The site on this Bacillaceae thioredoxin poses a problem of mixed chemistry. Methionine, valine, proline and tyrosine side chains lie beside charged and hydroxyl-bearing ones, so a binder has to cover greasy surface while accommodating polar groups that would otherwise face water. The structures and binding outcomes described here all come from computation, not from experiment.

Target sequence: MQEIDNKSAGHELEEQNIGLTYIHTPFCGTCHLARKMLTTIEVMYNRELFKECNASLHPDLMKTYQIKSVPCLLVTHHGEIVEKIYAFHSVPFMYDKLSEYVKK

Starting binder, a 73-residue minibinder: GSLKKKVEKKKKEFKGKKAEKAFKLLAAILLDMLEKGEEDEETLEKMLDDWVELFKKLPPEKAEKAVKAFFGV

Here is the predicted structure of the unmutated complex.
């Protein structure tokens, strides 16, 4: 999972048709499990799907997208919010949730 | 315990099915976690039900990959 570019994070999101950005911090106790769920989904699709974003390094993005807590999976369409996902219940749950955004 | 009974019931449902291999792997992992006390039995039963429903929607190779990736095997 690649970190979103610090200098051009806003432009990167605007260029993406569908953006899937995993937002976390080093101090987040549940973020390791959420990351593991998302990397498992990347294995299931055999491709990279997610960018990650350390919220402490991107305060302007957190403000722009009104990210209220971590972990969060931010779904965008050309930089516009489609969904903010805060509930990482399980791999099966997340797989079903993301199926409409991820091409086979 | 109740996890073992649920596993035996589900094993019959998956016998001869394409996802049988993924199910057997998952079941072995969850029963080992129960024996080692890594998670409570109610949580492990919920995990079994949740993953089993996912297996019904996936190609068998994807189901096995997911179990291996998430549980580190």
């Amino acid at each position: 999972m690649q970190e979103i570019d610090n200098k051009s994070a806003g432009h990167e999101l605007e260029e993406q048709n569908i953006g899937l950005t995993y937002i976390h911090t080093p101090f987040c106790g549940t973020c390791h499990l959420a990351r593991k769920m998302l990397t498992t989904i990347e294995v299931m699709y055999n491709r990279e799907l997610f960018k990650e974003c350390n919220a402490s390094l991107h305060p302007d993005l957190m403000k722009t997208y009104q990210i209220k807590s971590v972990p969060c999976l931010l779904v965008t369409h050309h930089g516009e919010i489609v969904e903010k996902i805060y509930a990482f219940h399980s791999v099966p749950f997340m797989y079903d949730k993301l199926s409409e955004y991820v091409k086979k | 315990g109740s996890l073992k009974k649920k596993v035996e019931k589900k094993k019959k449902e998956f016998k001869g099915k394409k996802a049988e291999k993924a199910f057997k792997l998952l079941a072995a992992i969850l029963l080992d976690m129960l024996e080692k006390g890594e998670e409570d039995e109610e949580t492990l039963e919920k995990m079994l039900d949740d993953w089993v429903e996912l297996f019904k929607k996936l190609p068998p190779e994807k189901a096995e990959k997911a179990v291996k990736a998430f549980f580190g095997v």

The binder meets the target through its third and fourth helices and the loop between them. Each mutant is made from, and compared with, the baseline, meaning the best design so far. Changes always refer to binder residues.

## Mutant 1: across three helices

With Ser2Arg, Lys11Arg, Lys24Asn and Trp51Phe, computed binding goes down sharply. Only position 51 starts at the interface: tryptophan rests on the target's Val91 and Pro92, while the smaller phenylalanine holds neither. Binder Asp50 also loses its hydrogen bond to target Ser90, amid other shifts. Trp51Phe is the natural suspect, but the remote changes may contribute.

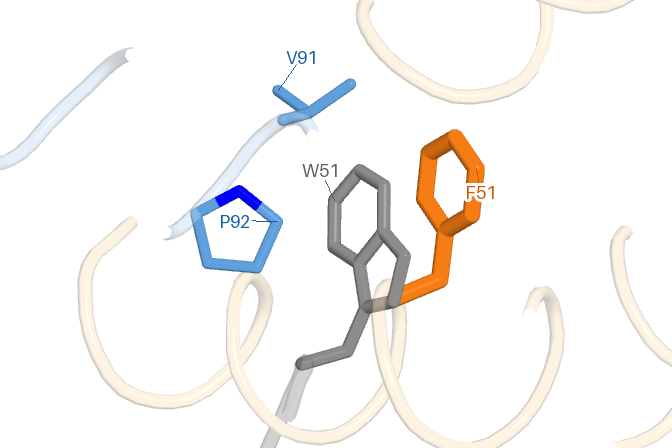
Trp51Phe beside target Val91 and Pro92, with the old side chain in gray, the new one in orange and target residues in blue. These views use one predicted model apiece and draw its polar contacts as dashes; the text counts only contacts that most of the models share.

## Mutant 2: positions 50, 54, 69 and 70

The combination of Asp50Pro, Leu54Gln, Ala69Leu and Phe70Met is expected to be a much weaker binder. It has no reliable modelled placement, so its contacts are unknown. Proline can disrupt helix 3, and glutamine puts a polar group where leucine covered the target's Pro92 and Tyr95; either could hurt.

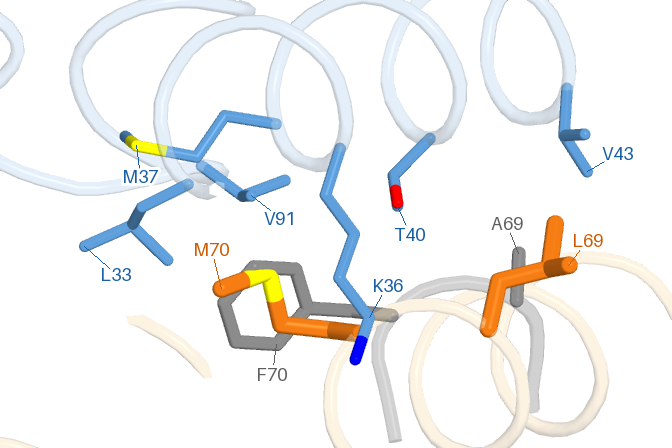
Phe70Met and Ala69Leu with target Leu33, Lys36, Met37, Thr40, Val43 and Val91.

## Mutant 3: positions 54, 57, 66 and 70

Leu54Phe, Lys57Gly, Ala66Leu and Phe70Leu together send computed binding far down. Again the docking is uncertain. Glycine removes the salt bridge to target Asp96 and may loosen helix 3, while leucine adds bulk where Ala66 met target Met44. Their effects cannot be separated.

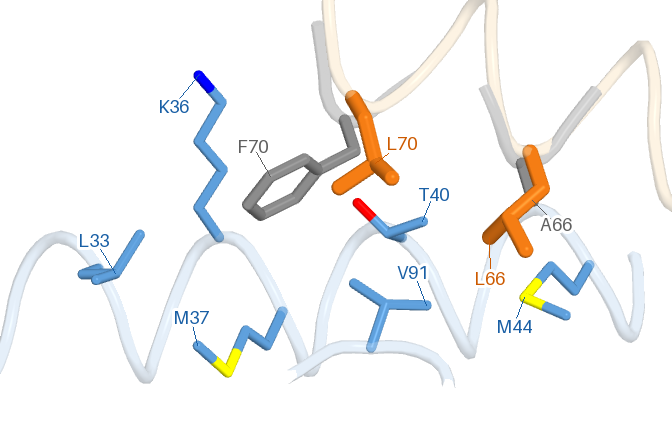
Phe70Leu and Ala66Leu, overlaid on the earlier design's pose, near target Lys36, Met37, Thr40, Met44 and Val91.

## Mutant 4: position 66

Ala66Gly is expected to be a stronger binder. Alanine in helix 4 sat against the target's Met44, whereas glycine only grazes Met44 and Thr40, and binder Leu58 loses Met44 too. These thinner contacts do not explain the gain, though removing a methyl group may let the helix settle more comfortably. Gly66 is carried forward into the new baseline.

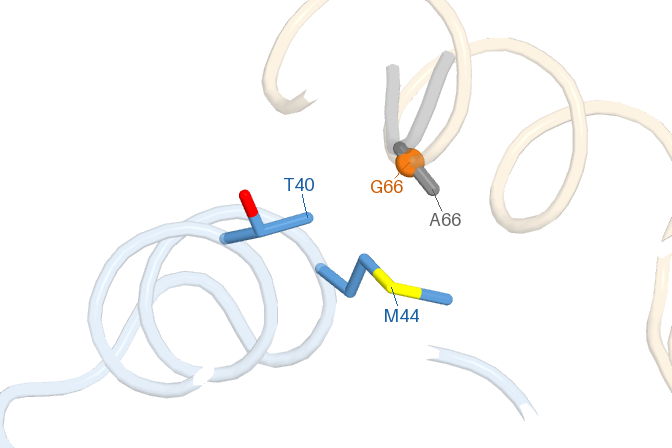
Ala66Gly next to target Thr40 and Met44.

## Mutant 5: positions 50, 54, 62 and 70

After Asp50Glu, Leu54Phe, Lys62Arg and Phe70Met, computed binding stays about level. Glutamate preserves the hydrogen bond to target Ser90, and Phe54 extends to target Met44. Arg62 keeps the baseline lysine's hydrogen bond to target Tyr95, adds one to the Met44 backbone and reaches Tyr45. Met70, however, gives up target Leu33 and side-chain packing with Lys36. Gains and losses may cancel, and the baseline stands.

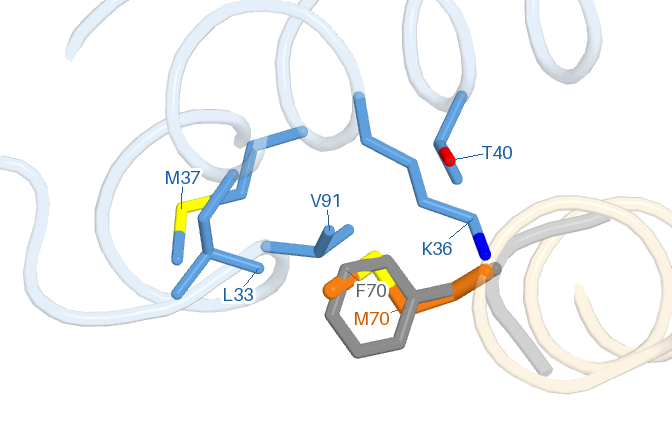
Phe70Met among target Leu33, Lys36, Met37, Thr40 and Val91.

## Mutant 6: positions 50, 54, 62 and 65

A much weaker binder is expected from Asp50Ser, Leu54Trp, Lys62Arg and Lys65Glu. Trp54 spreads to the target's Met44 and Val91, but the short Ser50 no longer hydrogen-bonds to Ser90. Arg62 bonds to the Met44 backbone while letting go of Tyr95, and Glu65 loses lysine's faint contact with target Val43 and Asn46. The large indole may gain surface at its neighbours' expense.

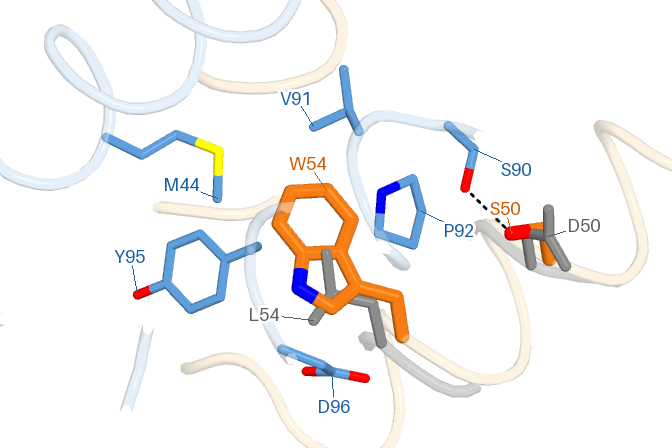
Leu54Trp and Asp50Ser with target Met44, Ser90, Val91, Pro92 and Tyr95.

## Mutant 7: positions 50, 54, 62 and 65

Computed binding drops steeply with Asp50Glu, Leu54Ile, Lys62Glu and Lys65Phe. No dependable complex emerges. Glu50 was tolerated in mutant 5, which points tentatively to the others: a β-branched residue facing target Pro92 and Tyr95, a reversed charge beside Met44, and a new ring near Val43.

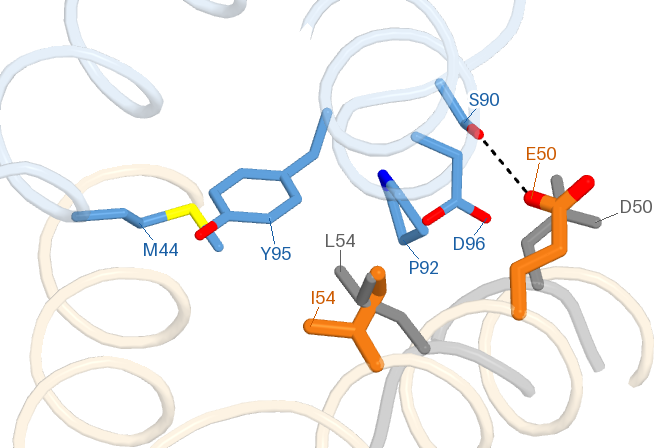
Leu54Ile and Asp50Glu near target Met44, Ser90, Pro92 and Tyr95.

## Mutant 8: position 54

Leu54Lys alone is expected to be a far weaker binder. Lysine still lies along the target's Pro92 and Tyr95 and even forms a salt bridge with Asp96, but binder Lys57 loses its own bridge to that residue. The ion pair has merely moved, and the likely price is a charged, flexible chain on a patch better suited to leucine.

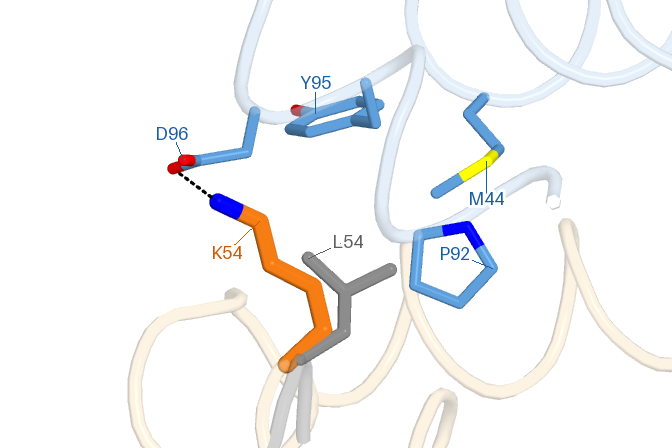
Leu54Lys with target Met44, Pro92, Tyr95 and Asp96.

## Mutant 9: positions 58, 62, 65 and 70

With Leu58Tyr, Lys62Tyr, Lys65Met and Phe70Leu, computed binding goes down. Tyr58 in the loop keeps the target's Tyr95, but Tyr62 trades it, hydrogen bond included, for Asn46. Met65 only brushes target Val43. Leu70 retains the backbone hydrogen bond to target Lys36, yet its side chain reaches just Val91, a plausible contributor to the decline.

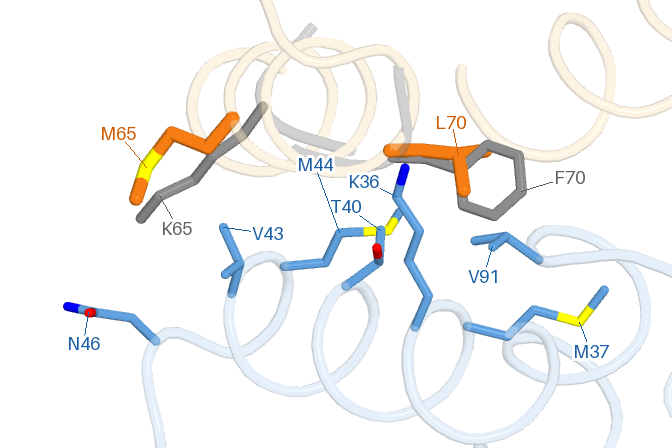
Phe70Leu and Lys65Met near target Lys36, Met37, Thr40, Val43, Asn46 and Val91.

## Mutant 10: positions 54, 58, 66 and 70

Leu54Ser, Leu58Gln, Gly66Ala and Phe70His give what is expected to be a much weaker binder. Its position on the target is unresolved. The mutant makes three hydrophobic interface residues more polar and undoes the favourable change at 66, so several causes are possible.

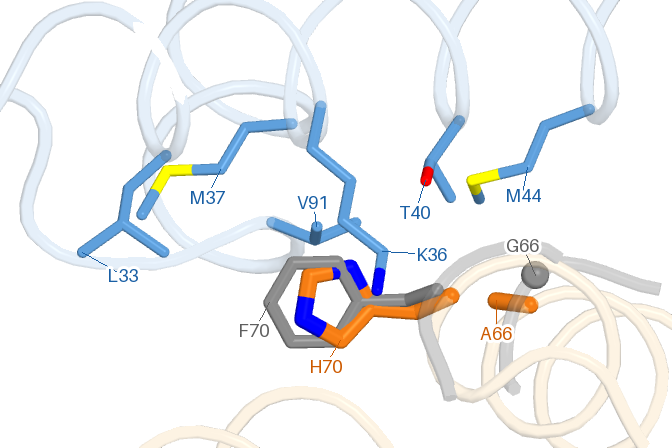
Phe70His and Gly66Ala with target Leu33, Lys36, Met37, Thr40, Met44 and Val91.

## Mutant 11: position 62

Lys62Val leaves computed binding essentially unchanged. Valine stays against the target's Met44 but loses both the packing and the hydrogen bond with Tyr95. That bond apparently adds little, perhaps because water satisfies exposed polar groups nearly as well. The baseline keeps lysine.

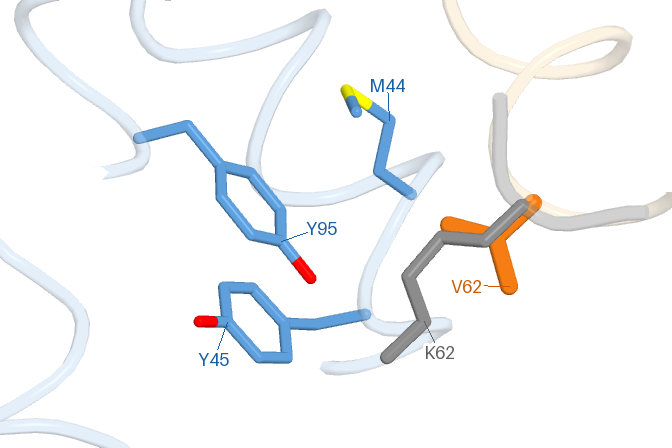
Lys62Val beside target Met44, Tyr45 and Tyr95.

## Mutant 12: position 69

Ala69Leu lowers computed binding by a wide margin. Both side chains meet the target's Thr40 and Val43, so the contacts alone offer no explanation. Helix 4 probably runs too close to the target here to take the extra bulk.

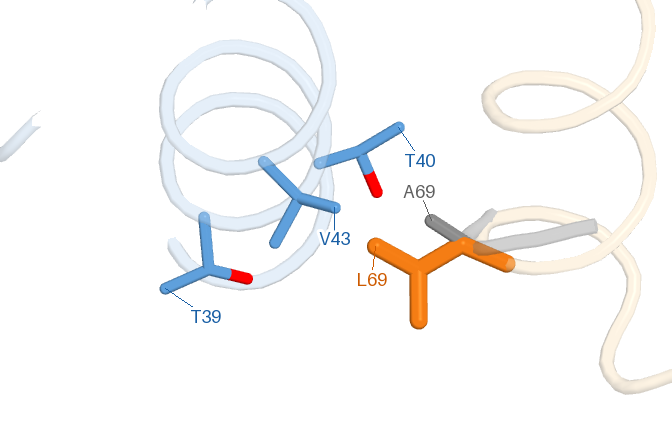
Ala69Leu facing target Thr39, Thr40 and Val43.

## Mutant 13: position 51

Trp51Phe by itself is expected to be a weaker binder. The smaller ring leaves the target's Pro92 and only skims Val91. Binder Lys46 gains a hydrogen bond to the backbone of target His89, and Leu54 shifts from target Tyr95 to Met44, while the Asp50 bond to Ser90 and the Phe70 contact with Met37 disappear. The binder seems to readjust without recovering what the indole supplied.

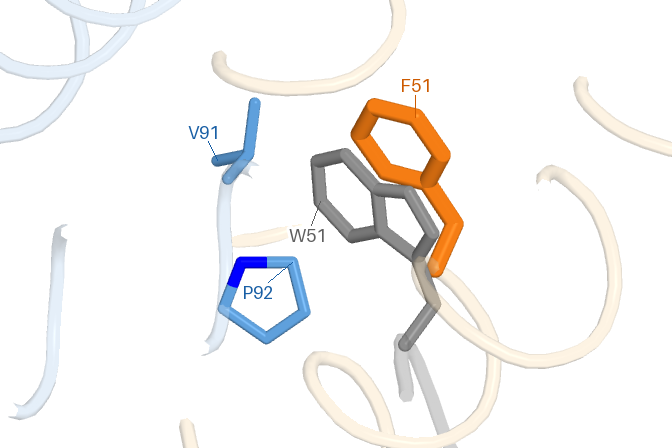
Trp51Phe next to target Val91 and Pro92.

## Mutant 14: positions 51, 54, 69 and 70

For Trp51Leu, Leu54Ile, Ala69His and Phe70Asp, computed binding goes far down. The modelled arrangement is too uncertain to read. Both aromatic residues that covered target Val91 are gone, one replaced by a charge, and position 69 is again enlarged. Any of these could matter.

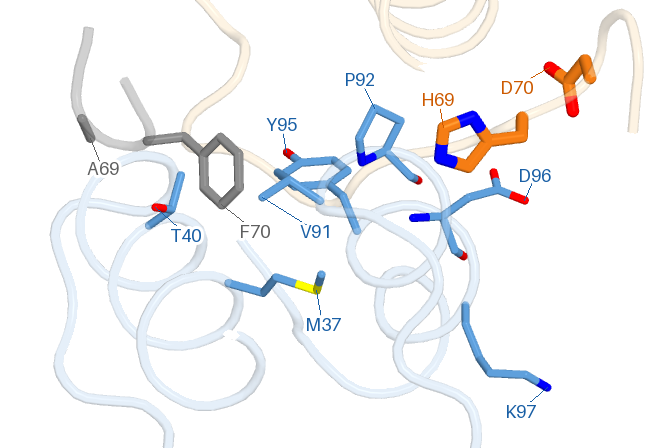
Phe70Asp and Ala69His, superimposed on the earlier design's pose, with target Met37, Thr40, Val91, Pro92 and Tyr95.

## Mutant 15: position 70

A far weaker binder is expected from Phe70His. Histidine keeps the backbone hydrogen bond to the target's Lys36 and still meets Thr40 and Val91, but no longer lies against Leu33, Met37 or the Lys36 side chain. A smaller, polar ring appears to be a poor match for this largely hydrophobic patch.

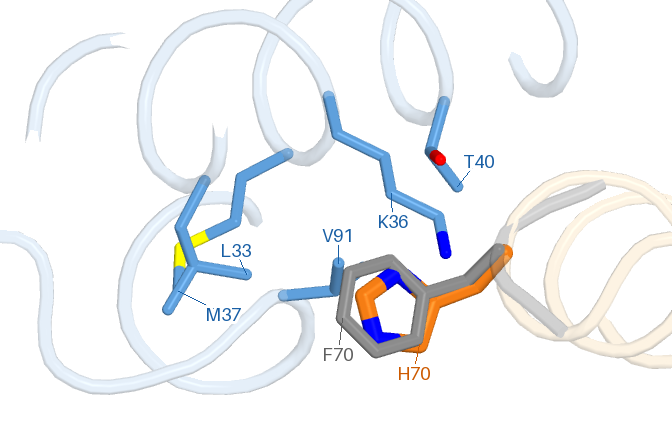
Phe70His among target Leu33, Lys36, Met37, Thr40 and Val91.

## Mutant 16: position 50

Computed binding falls with Asp50Gln. Glutamine remains against the target's Pro92 but lacks the hydrogen bond to Ser90. Since the similarly long glutamate kept that bond in mutant 5, losing the carboxylate is a likelier cause than added length.

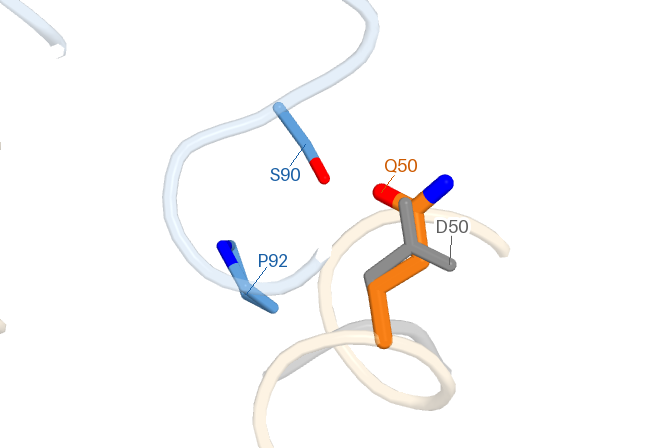
Asp50Gln beside target Ser90 and Pro92.

## Mutant 17: position 70

Phe70Leu is expected to be a weaker binder. Of the target residues around the phenyl ring, leucine holds only Val91, and the backbone hydrogen bond to Lys36 passes to binder Ala69. The decline is milder than with histidine, which suggests that both nonpolar character and reach matter here.

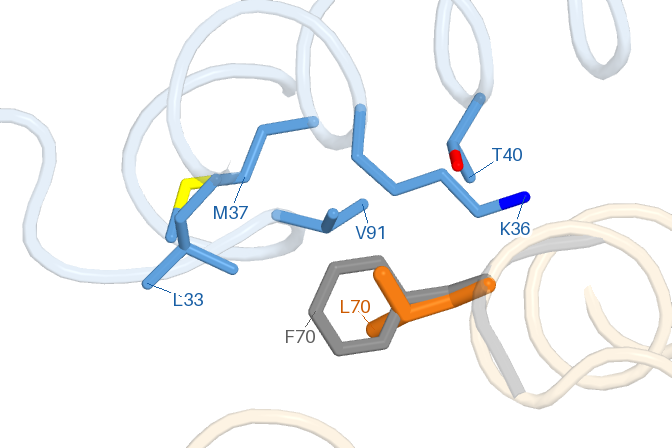
Phe70Leu with target Leu33, Lys36, Met37, Thr40 and Val91.

## Mutant 18: positions 15, 51, 55 and 57

With Lys15Arg, Trp51Phe, Phe55Gln and Lys57Met, computed binding goes up. Met57 exchanges the salt bridge for packing against the target's Pro92 and Asp96, and Phe51 holds Val91 but not Pro92. Binder Glu53 joins in at Pro92, while Leu54 moves from target Tyr95 to Met44. Asp50 touches target Ser90 without its hydrogen bond, and Phe70 loses target Met37.

Trp51Phe was unfavourable alone, so its companions apparently more than compensate. Met57 may restore cover over Pro92, but it is not tested separately, and Arg15 and Gln55, though making no lasting target contact, could affect the binder's fold. All four changes are carried forward.

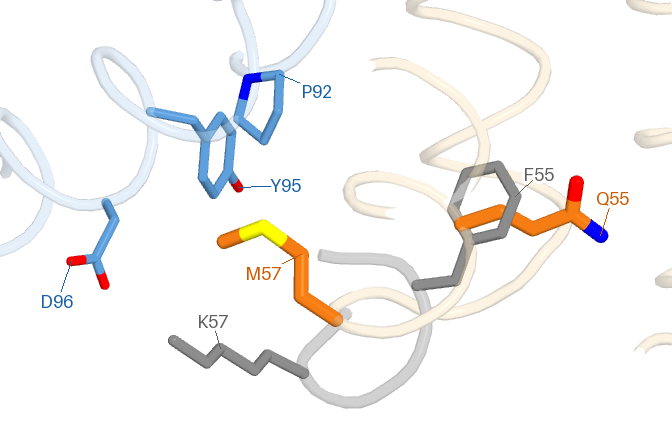
Lys57Met and Phe55Gln near target Pro92, Tyr95 and Asp96.

## What the target wants

The best design overall is mutant 18, which carries Lys15Arg, Trp51Phe, Phe55Gln, Lys57Met and Ala66Gly. It is expected to be a much stronger binder than the start, and its interface is modelled with confidence.

Final sequence: GSLKKKVEKKKKEFRGKKAEKAFKLLAAILLDMLEKGEEDEETLEKMLDDFVELQKMLPPEKAEKGVKAFFGV

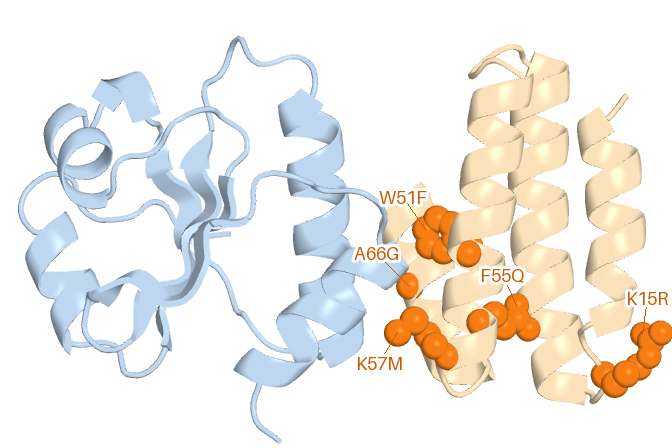
The final complex, with the target in pale blue, the binder in pale orange and side chains that differ from the start as orange spheres.

On helix 4, the predictions favor a large nonpolar residue at 70, with phenylalanine spanning the target's Leu33, Lys36, Thr40 and Val91. They favor small residues where the helix passes Thr40, Val43 and Met44: glycine at 66 and alanine at 69. Position 62, beside target Met44, is more permissive and accepts lysine or valine.

On helix 3, they favor hydrophobic cover for the target's Val91 and Pro92. Leucine serves at 54, and at 51 tryptophan is preferred unless phenylalanine comes with the other final changes, including Met57. Binder Leu58 covers target Tyr95. An acidic residue at 50 suits target Ser90, although the final design manages without that hydrogen bond and without the Asp96 salt bridge. Its hydrogen bonds include those from binder Lys46 and Lys65 to the backbones of target His89 and Val43.

The predictions argue against lysine at 54, bulk at 69, a smaller or more polar side chain such as leucine or histidine at 70, and giving up nonpolar packing to gain an ion pair.